Exposed aromatic rings, glycine-rich turns and scattered charges make an awkward surface to bind. The rings offer nonpolar contact, the glycines offer little except backbone, and any polar group that gets covered needs a partner to replace the water it loses. That was the problem posed by a site on a CHC2-type zinc finger domain-containing protein from a Chloroflexota bacterium.

The target sequence: MTMVDLPALKRRNPLGDVVEASGVQLRGQGRVRQGVCPFHEEQEGSFTVYADSERWFCFGCGEGGDVLDYVRRIDGLSLPQAIVRLNGGAGCDTSAAVVGGGPRPPPPPPRAAPPAPPPQPPAPPG

The starting design, a helical minibinder of 81 residues: ESRKERRYRFLKRFFRKNFKGEISDKEMEEYIEEMMQNEEVIETLELPEFQELAKEHPEEMRRKFRILFRNIRRRLKKKKQ

In silico complex, binder last:
Amino acid sequence: MTMVDLPALKRRNPLGDVVEASGVQLRGQGRVRQGVCPFHEEQEGSFTVYADSERWFCFGCGEGGDVLDYVRRIDGLSLPQAIVRLNGGAGCDTSAAVVGGGPRPPPPPPRAAPPAPPPQPPAPPG
Amino acid sequence: ESRKERRYRFLKRFFRKNFKGEISDKEMEEYIEEMMQNEEVIETLELPEFQELAKEHPEEMRRKFRILFRNIRRRLKKKKQ
């Protein structure tokens, strides 16, 4: 079905950018960032992103994976659907024209399954 | 020695080094059993970024694991309906 080059798809969709587009604010410096997990209710910032490995893991719920696993879980999608979502964001940004009446695709809308994070206090230092 | 045995020994040493006096042996065994069921925990421990965090900021690493322990305890409580 899909003839997509998965490594190239992942390179076009860095995990941190995808996570932030879905409404998770990532904080911290360096190659490990953290935020409030969208998959379970908590405010401790247990969701982590490992930038060099392009993997995520949540210490609060024990879920983890790559960018495709993230999109599948946040939007309840199959693997082919997640590929289309990520490829549509990158592949449908054709600069040739605003064809079909749209700017580039919007970030994924928030879903009823993941709650919006509550207002957070300021990020801790560092 | 199997991968399972190696991972178990690694986790046991990790807990004794980082949570000495904080976690009873019974709690440690329960946490290890739950963590062994989750390949993502093991893969995370092996990531270079995590190993750097553990070396340079060990209290931050311990804080993350305390979150994990709390959630393991909650799951174990729910199983005892």

All structures and effects on binding described here were computed, not measured.

In the starting model, the binder's third and fourth helices lay against target Y50, R55 and F57, while its fifth crossed target F59 and the loop around E44. Each step mutated the working design, meaning the best one so far.

The first step combined L47A and L68H. Binder L47, in a loop, had rested on target Y50 and S53, and L68, in the fifth helix, on target F59. The substitutions were predicted to enhance affinity, and both were carried forward. A47 only grazed S53, while H68 stayed against F59 and added a hydrogen bond to its backbone. Histidine can cover a ring and engage a peptide group at once, which may explain the gain, although the two mutations were not separated.

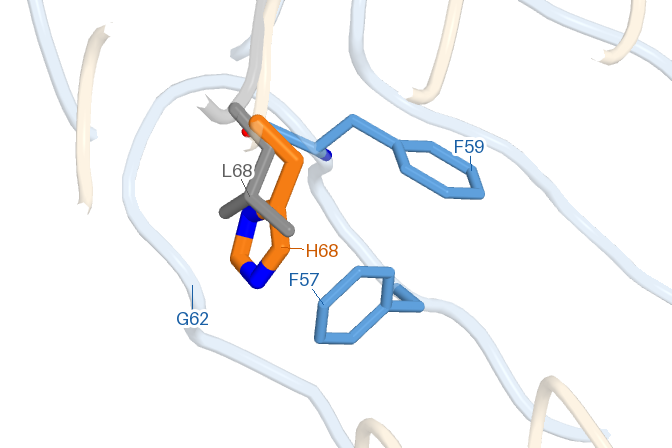
L68H near target F57, F59 and G62, with the old side chain in gray, the new one in orange and target residues in blue. Only one of the repeated predictions is pictured each time, with dashes for its possible hydrogen bonds; the text goes by what most predictions agree on, which may be fewer bonds.

Next came N71Y, farther along the fifth helix, where the asparagine had touched target G60 and hydrogen bonded to its backbone. The mutation appeared to improve modelled binding and joined the working design. Y71 lay across target G60, C61 and G62, bonding to the backbone of C61, and binder R63 picked up a bond to the backbone of target E44. Glycines leave the main chain exposed, so a broad, flat ring probably covered this turn better than a small amide.

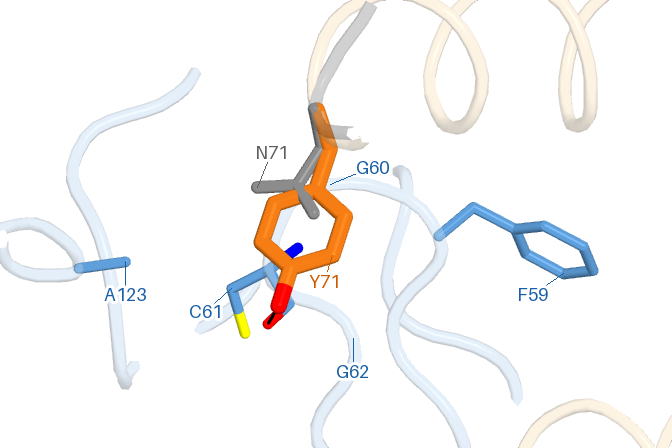
N71Y beside target F59, G60, C61 and G62.

Step three paired N38M with R63S. Both original residues had hydrogen bonded to target backbone, N38 from a loop to G62 and R63 from the fifth helix to E44. Relative to the working design, the predicted interaction was far weaker, and the pair was dropped. The model no longer placed the binder reliably. Methionine lacks asparagine's amide and serine lacks arginine's reach, so either could have removed an anchor.

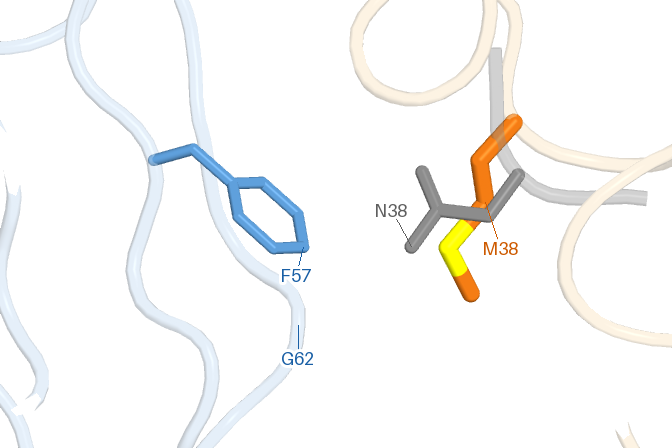
N38M laid onto the earlier design's pose, near target F57 and G62.

Step four made E49M and F50L in the fourth helix. Binder E49 had nestled among target R31, Y50, D52 and S53, hydrogen bonding to S53 and to the backbone from A51 to S53. Binder F50 had contacted target Y50 and F59. The computed verdict was probably a much worse binder, so neither was kept. With no dependable structure to inspect, the cause was uncertain, but the pair removed both a carboxylate suited to that loop and a ring bridging the target's aromatics.

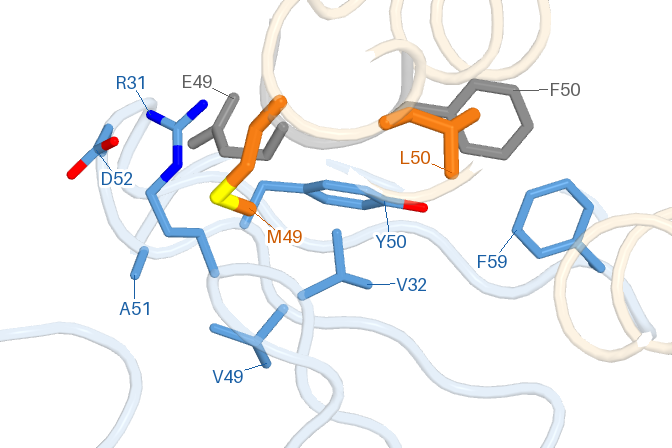
E49M and F50L laid onto the earlier pose, with target R31, Y50, D52 and F59 among the neighbors.

Step five combined E49A, L53T and K78Y. Besides the E49 network, this involved binder L53, which sat against target V32, and K78, which just brushed G126 at the target's far end. The substitutions were predicted to reduce affinity sharply and were discarded. Again the binder's position was unresolved. Loss of the glutamate was the common thread with step four, though a smaller, more polar residue against V32 could also have mattered.

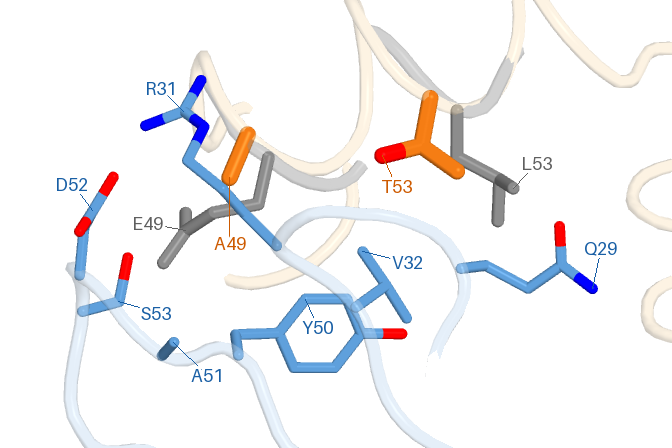
E49A and L53T laid onto the earlier pose, near target R31, V32, Y50 and D52.

In step six, E43H changed a third-helix residue that formed a salt bridge with target R55, and F65Y changed a fifth-helix residue lying on target F59. The pair appeared to impair modelled binding severely and was not retained. H43 still touched R55 without the charge pairing, while Y65 had no consistent target contact. The added hydroxyl may have fitted poorly in a nonpolar spot, but its effect could not be separated from that of H43.

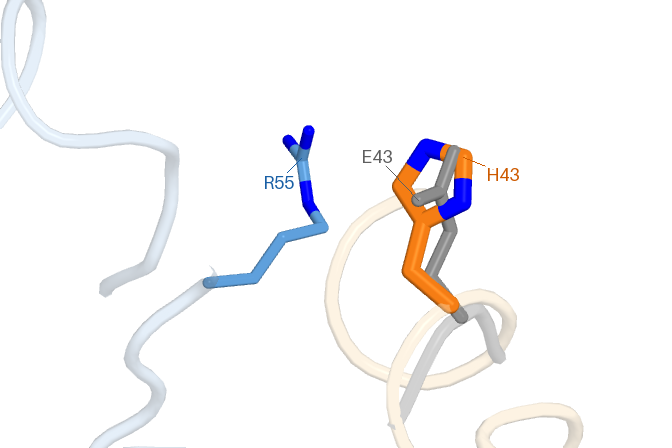
E43H next to target R55.

Step seven brought T44S, K64L and F65M. Binder T44 had touched target Y50, F57 and F59. K64 had lain over target T48 and F59 and hydrogen bonded to Q34, and F65 had also rested on F59. The predicted interaction was stronger than the working design's, and all three were adopted.

L64 and M65 both contacted F59, and S44 bonded to Y50 through its backbone. Binder L45 now reached F59, A47 met Y50 and R63 bonded to the backbone of target G45, while E49 lost its bond to A51. Trimming side chains and removing a charge beside F59 plausibly let the helices settle closer, though no single mutation could take the credit.

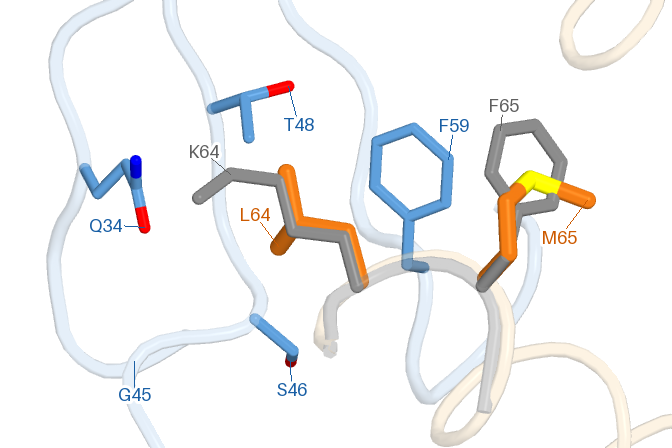
K64L and F65M among target Q34, G45, S46, T48 and F59.

Step eight tried Q37E and E40N. Binder Q37, in the second helix, had no lasting target contact. E40, in the third, had formed a salt bridge with target R55, touched F57 and G64, and bonded to the backbone of G65. The computed call was probably a neutral change, leaving the working design as it was. E37 stayed unengaged, N40 hydrogen bonded to R55 and the G64 backbone, and binder E52 gained contact with target R31. The amide seemed an adequate stand-in for the charge.

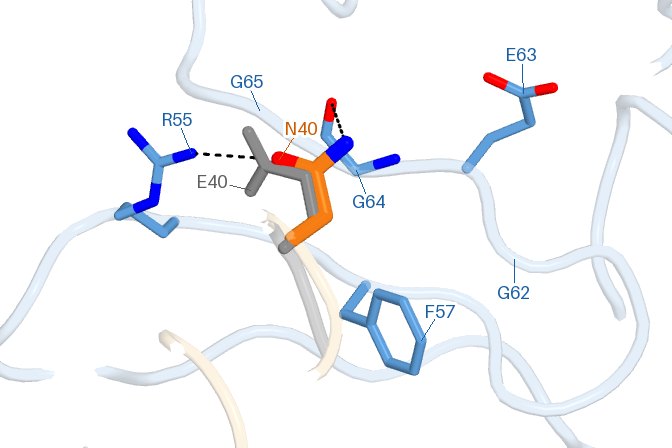
E40N with target R55, F57 and the stretch from G62 to G65.

Step nine was V41F alone, at a third-helix position resting on target F57. The substitution was predicted to be neutral for affinity and was not carried forward. F41 touched the same ring and found no new partner, suggesting room for extra bulk but little reward for it.

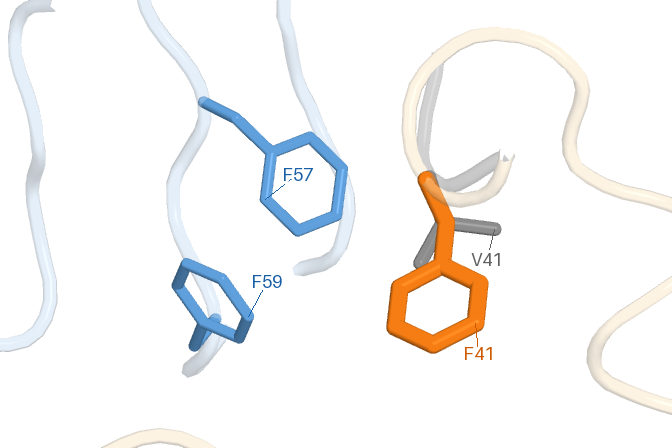
V41F beside target F57 and F59.

Step ten joined P48N to E49Y. Binder P48, at the start of the fourth helix, had only skimmed target R31 and S53, while E49 held the backbone of D52 and S53. The pair appeared to damage modelled binding badly and was rejected. N48 made no regular contact. Y49 touched target R31, V32, Y50 and D52 and still bonded to S53, but the backbone bonds vanished. Binder S44 also lost its bond to Y50, A47 left Y50, and L53 left V32. A ring apparently could not replace the carboxylate, although losing proline's rigidity may have contributed.

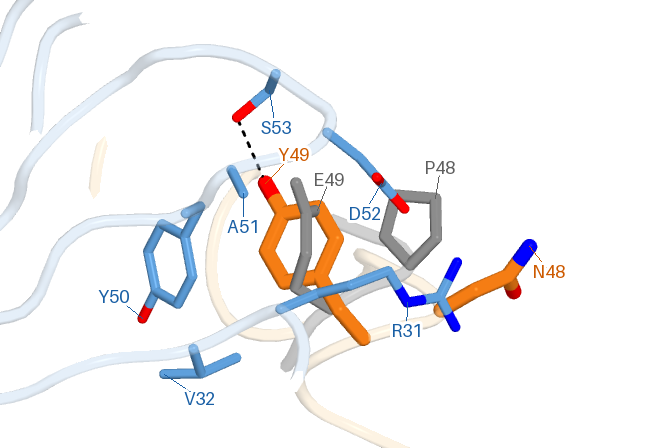
E49Y and P48N near target R31, V32 and the stretch from Y50 to S53.

Step eleven made L53V and I67L. Binder L53 had contacted target V32, and I67, in the fifth helix, had spanned target E44, S46 and F59. Against the working design, the predicted interaction was weaker, so both were set aside. V53 still met V32, but L67 retained only E44 and S46. Moving the side chain's branch point may have cost the F59 contact, with the shorter valine another possible factor.

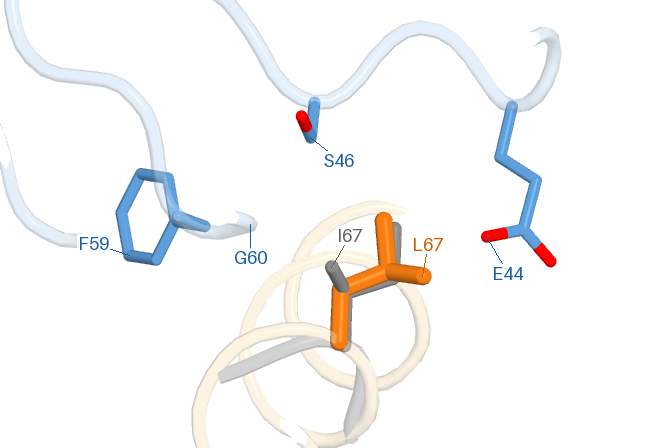
I67L among target E44, S46, F59 and G60.

Step twelve combined E43V and R63H. Binder E43 had paired with target R55, and R63 had by now hydrogen bonded to target Q34 and the backbone of E44 and G45. The model's reading was probably no real change in binding, and neither was taken up. V43 leaned on R55 and H63 hardly reached E44. The contacts did not explain why these losses cost so little. The result did cast suspicion on F65Y in step six, and warned against blaming step three simply on lost R63 bonds.

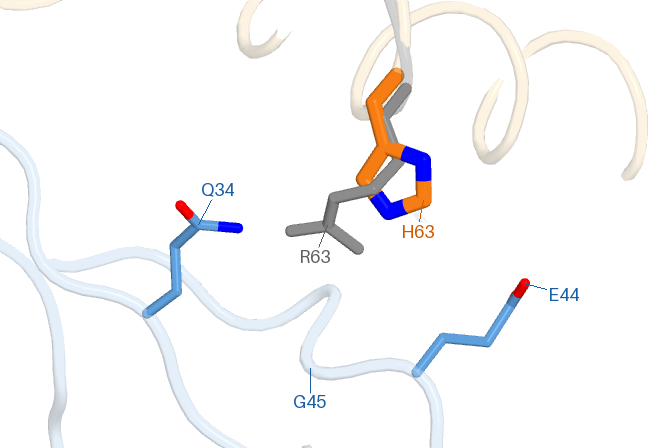
R63H near target Q34, E44 and G45.

Step thirteen paired Q37N, at a binder position with no stable target contact, with M65H, where methionine lay against target F59. The substitutions were predicted to lower affinity greatly and were dropped. Neither new residue held a contact, binder I67 slipped off F59, and S44 lost its bond to target Y50. Since position 37 had tolerated glutamate, histidine was the likelier cause. Like tyrosine before it, it put a polar group where phenylalanine and methionine had fitted.

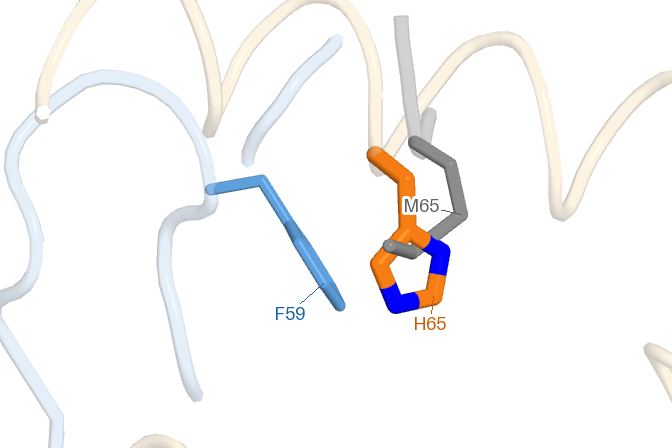
M65H beside target F59.

Step fourteen was K17R, in the binder's first helix, where the lysine made no sustained contact with the target. It appeared to have no effect on modelled binding and was not kept. The arginine stayed clear too, as expected of a charge-preserving swap away from the interface.

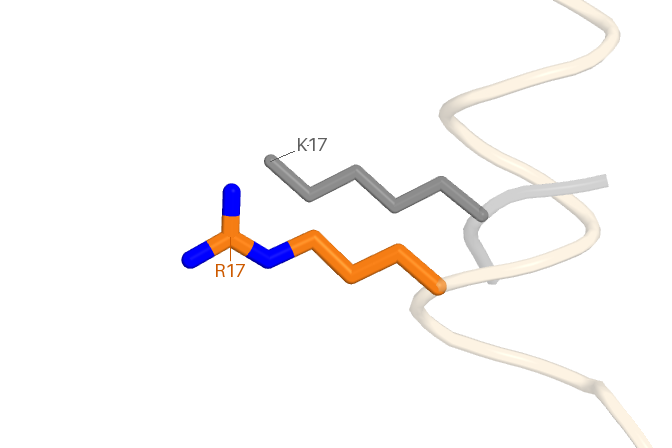
K17R, with no target residue close enough to be drawn.

Step fifteen tested E40N by itself, replacing the glutamate that engaged target R55, F57, G64 and G65. The predicted interaction was neither stronger nor weaker, so the working design retained E40. As in step eight, N40 bonded to R55 and the G64 backbone while touching F57. This isolated result indicated that the position did not need a negative charge.

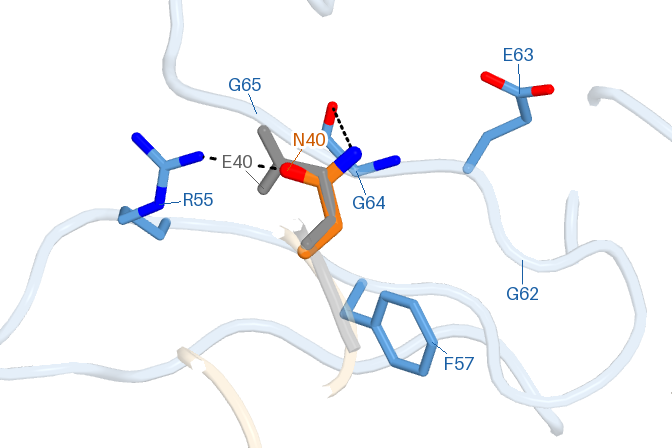
E40N on its own, with target R55, F57, G64 and G65 nearby.

Step sixteen combined R63S and L64W. Binder R63 had bonded to target Q34, E44 and G45, and L64 had sat on target T48 and F59. The computed assessment was probably a far poorer binder, and the pair was discarded. No trustworthy binding arrangement emerged. Tryptophan may have been too large for the space, but R63S had also featured in step three and remained a suspect.

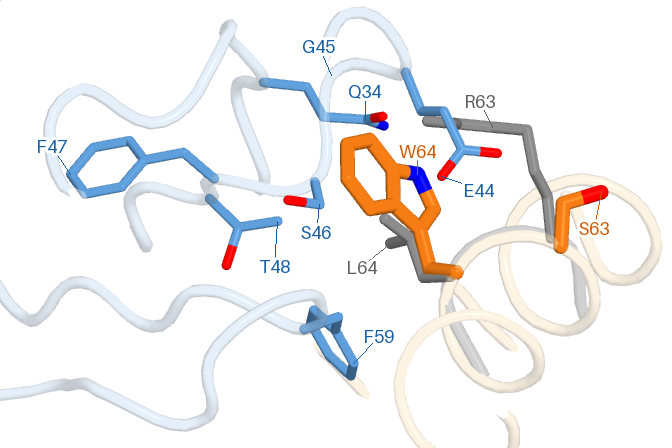
L64W and R63S laid onto the earlier pose, near target Q34, E44, T48 and F59.

Step seventeen made L45R and L64F. Both binder leucines had contacted target F59, with L64 also touching T48. The substitutions were predicted to reduce affinity steeply and were not adopted. The model again failed to settle on a placement. A charge beside F59, a rigid ring at position 64, or both may have disrupted the close fit.

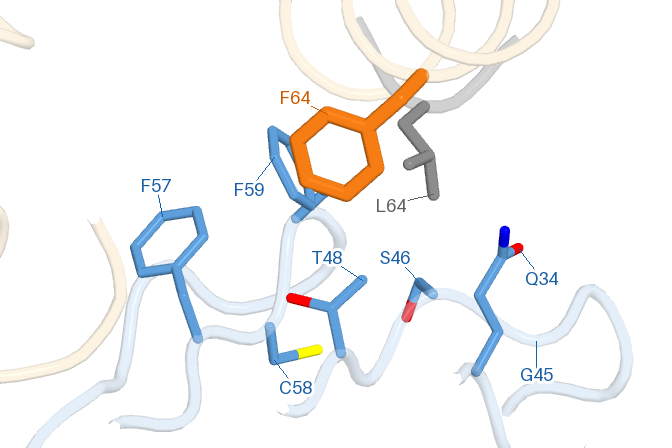
L64F laid onto the earlier pose, among target Q34, S46, T48, F57 and F59.

Step eighteen paired E40N with A47L. Binder E40 had engaged target R55, F57, G64 and G65, and A47 had touched target Y50. The pair appeared to leave modelled binding unchanged and was not retained. N40 kept only its contacts with F57 and G64, and L47 touched Y50 and S53. Binder S44 and R63 lost their bonds to target Y50 and Q34, respectively. Restoring leucine at so little cost hinted that L68H had driven the first step's gain, though the background had since changed.

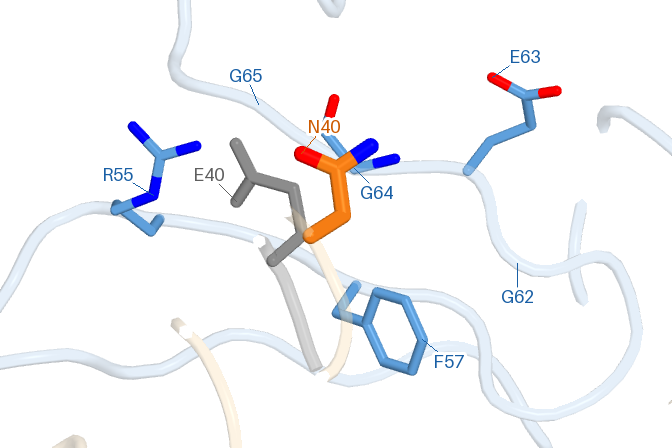
E40N from the pairing with A47L, near target R55, F57, G64 and G65.

The best design overall was the one from step seven, carrying T44S, L47A, K64L, F65M, L68H and N71Y. It was predicted to bind far better than the start, with a confidently modelled interface.

Its sequence: ESRKERRYRFLKRFFRKNFKGEISDKEMEEYIEEMMQNEEVIESLEAPEFQELAKEHPEEMRRLMRIHFRYIRRRLKKKKQ

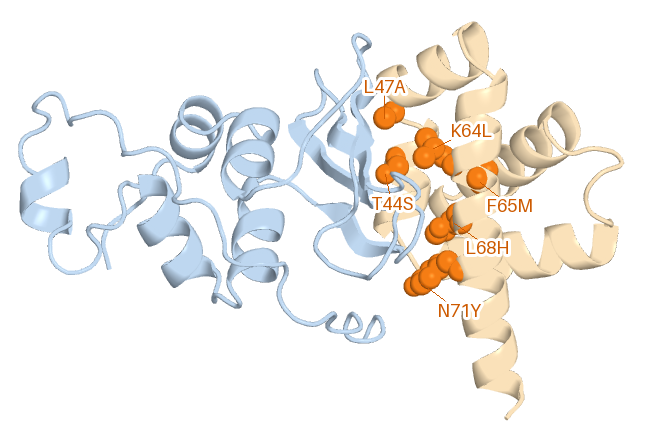
The final complex, with the target in pale blue, the binder in pale orange and side chains that differ from the start as orange spheres.

The predictions favored a close, largely nonpolar fit around target F59, supplied by binder L45, F50, L64, M65 and I67, with V41 and a small S44 covering neighboring F57. Around that core they favored side chains able to bond to exposed target backbone: histidine at binder position 68 for F59, tyrosine at 71 for the G60 to G62 turn, and glutamate at 49 for the loop at D52 and S53. Every variant lacking E49 fared much worse, despite the like charge on nearby D52, although each carried other mutations. Binder N38 and L53 also looked worth preserving, on thinner evidence.

The predictions were more relaxed about the salt bridges to target R55 from binder positions 40 and 43, and about size at 41 and 47. The choices to avoid, all inferred from combined mutations, were polar rings at 65, bulky aromatics at 64, arginine at 45, serine at 63, and possibly leucine in place of isoleucine at 67.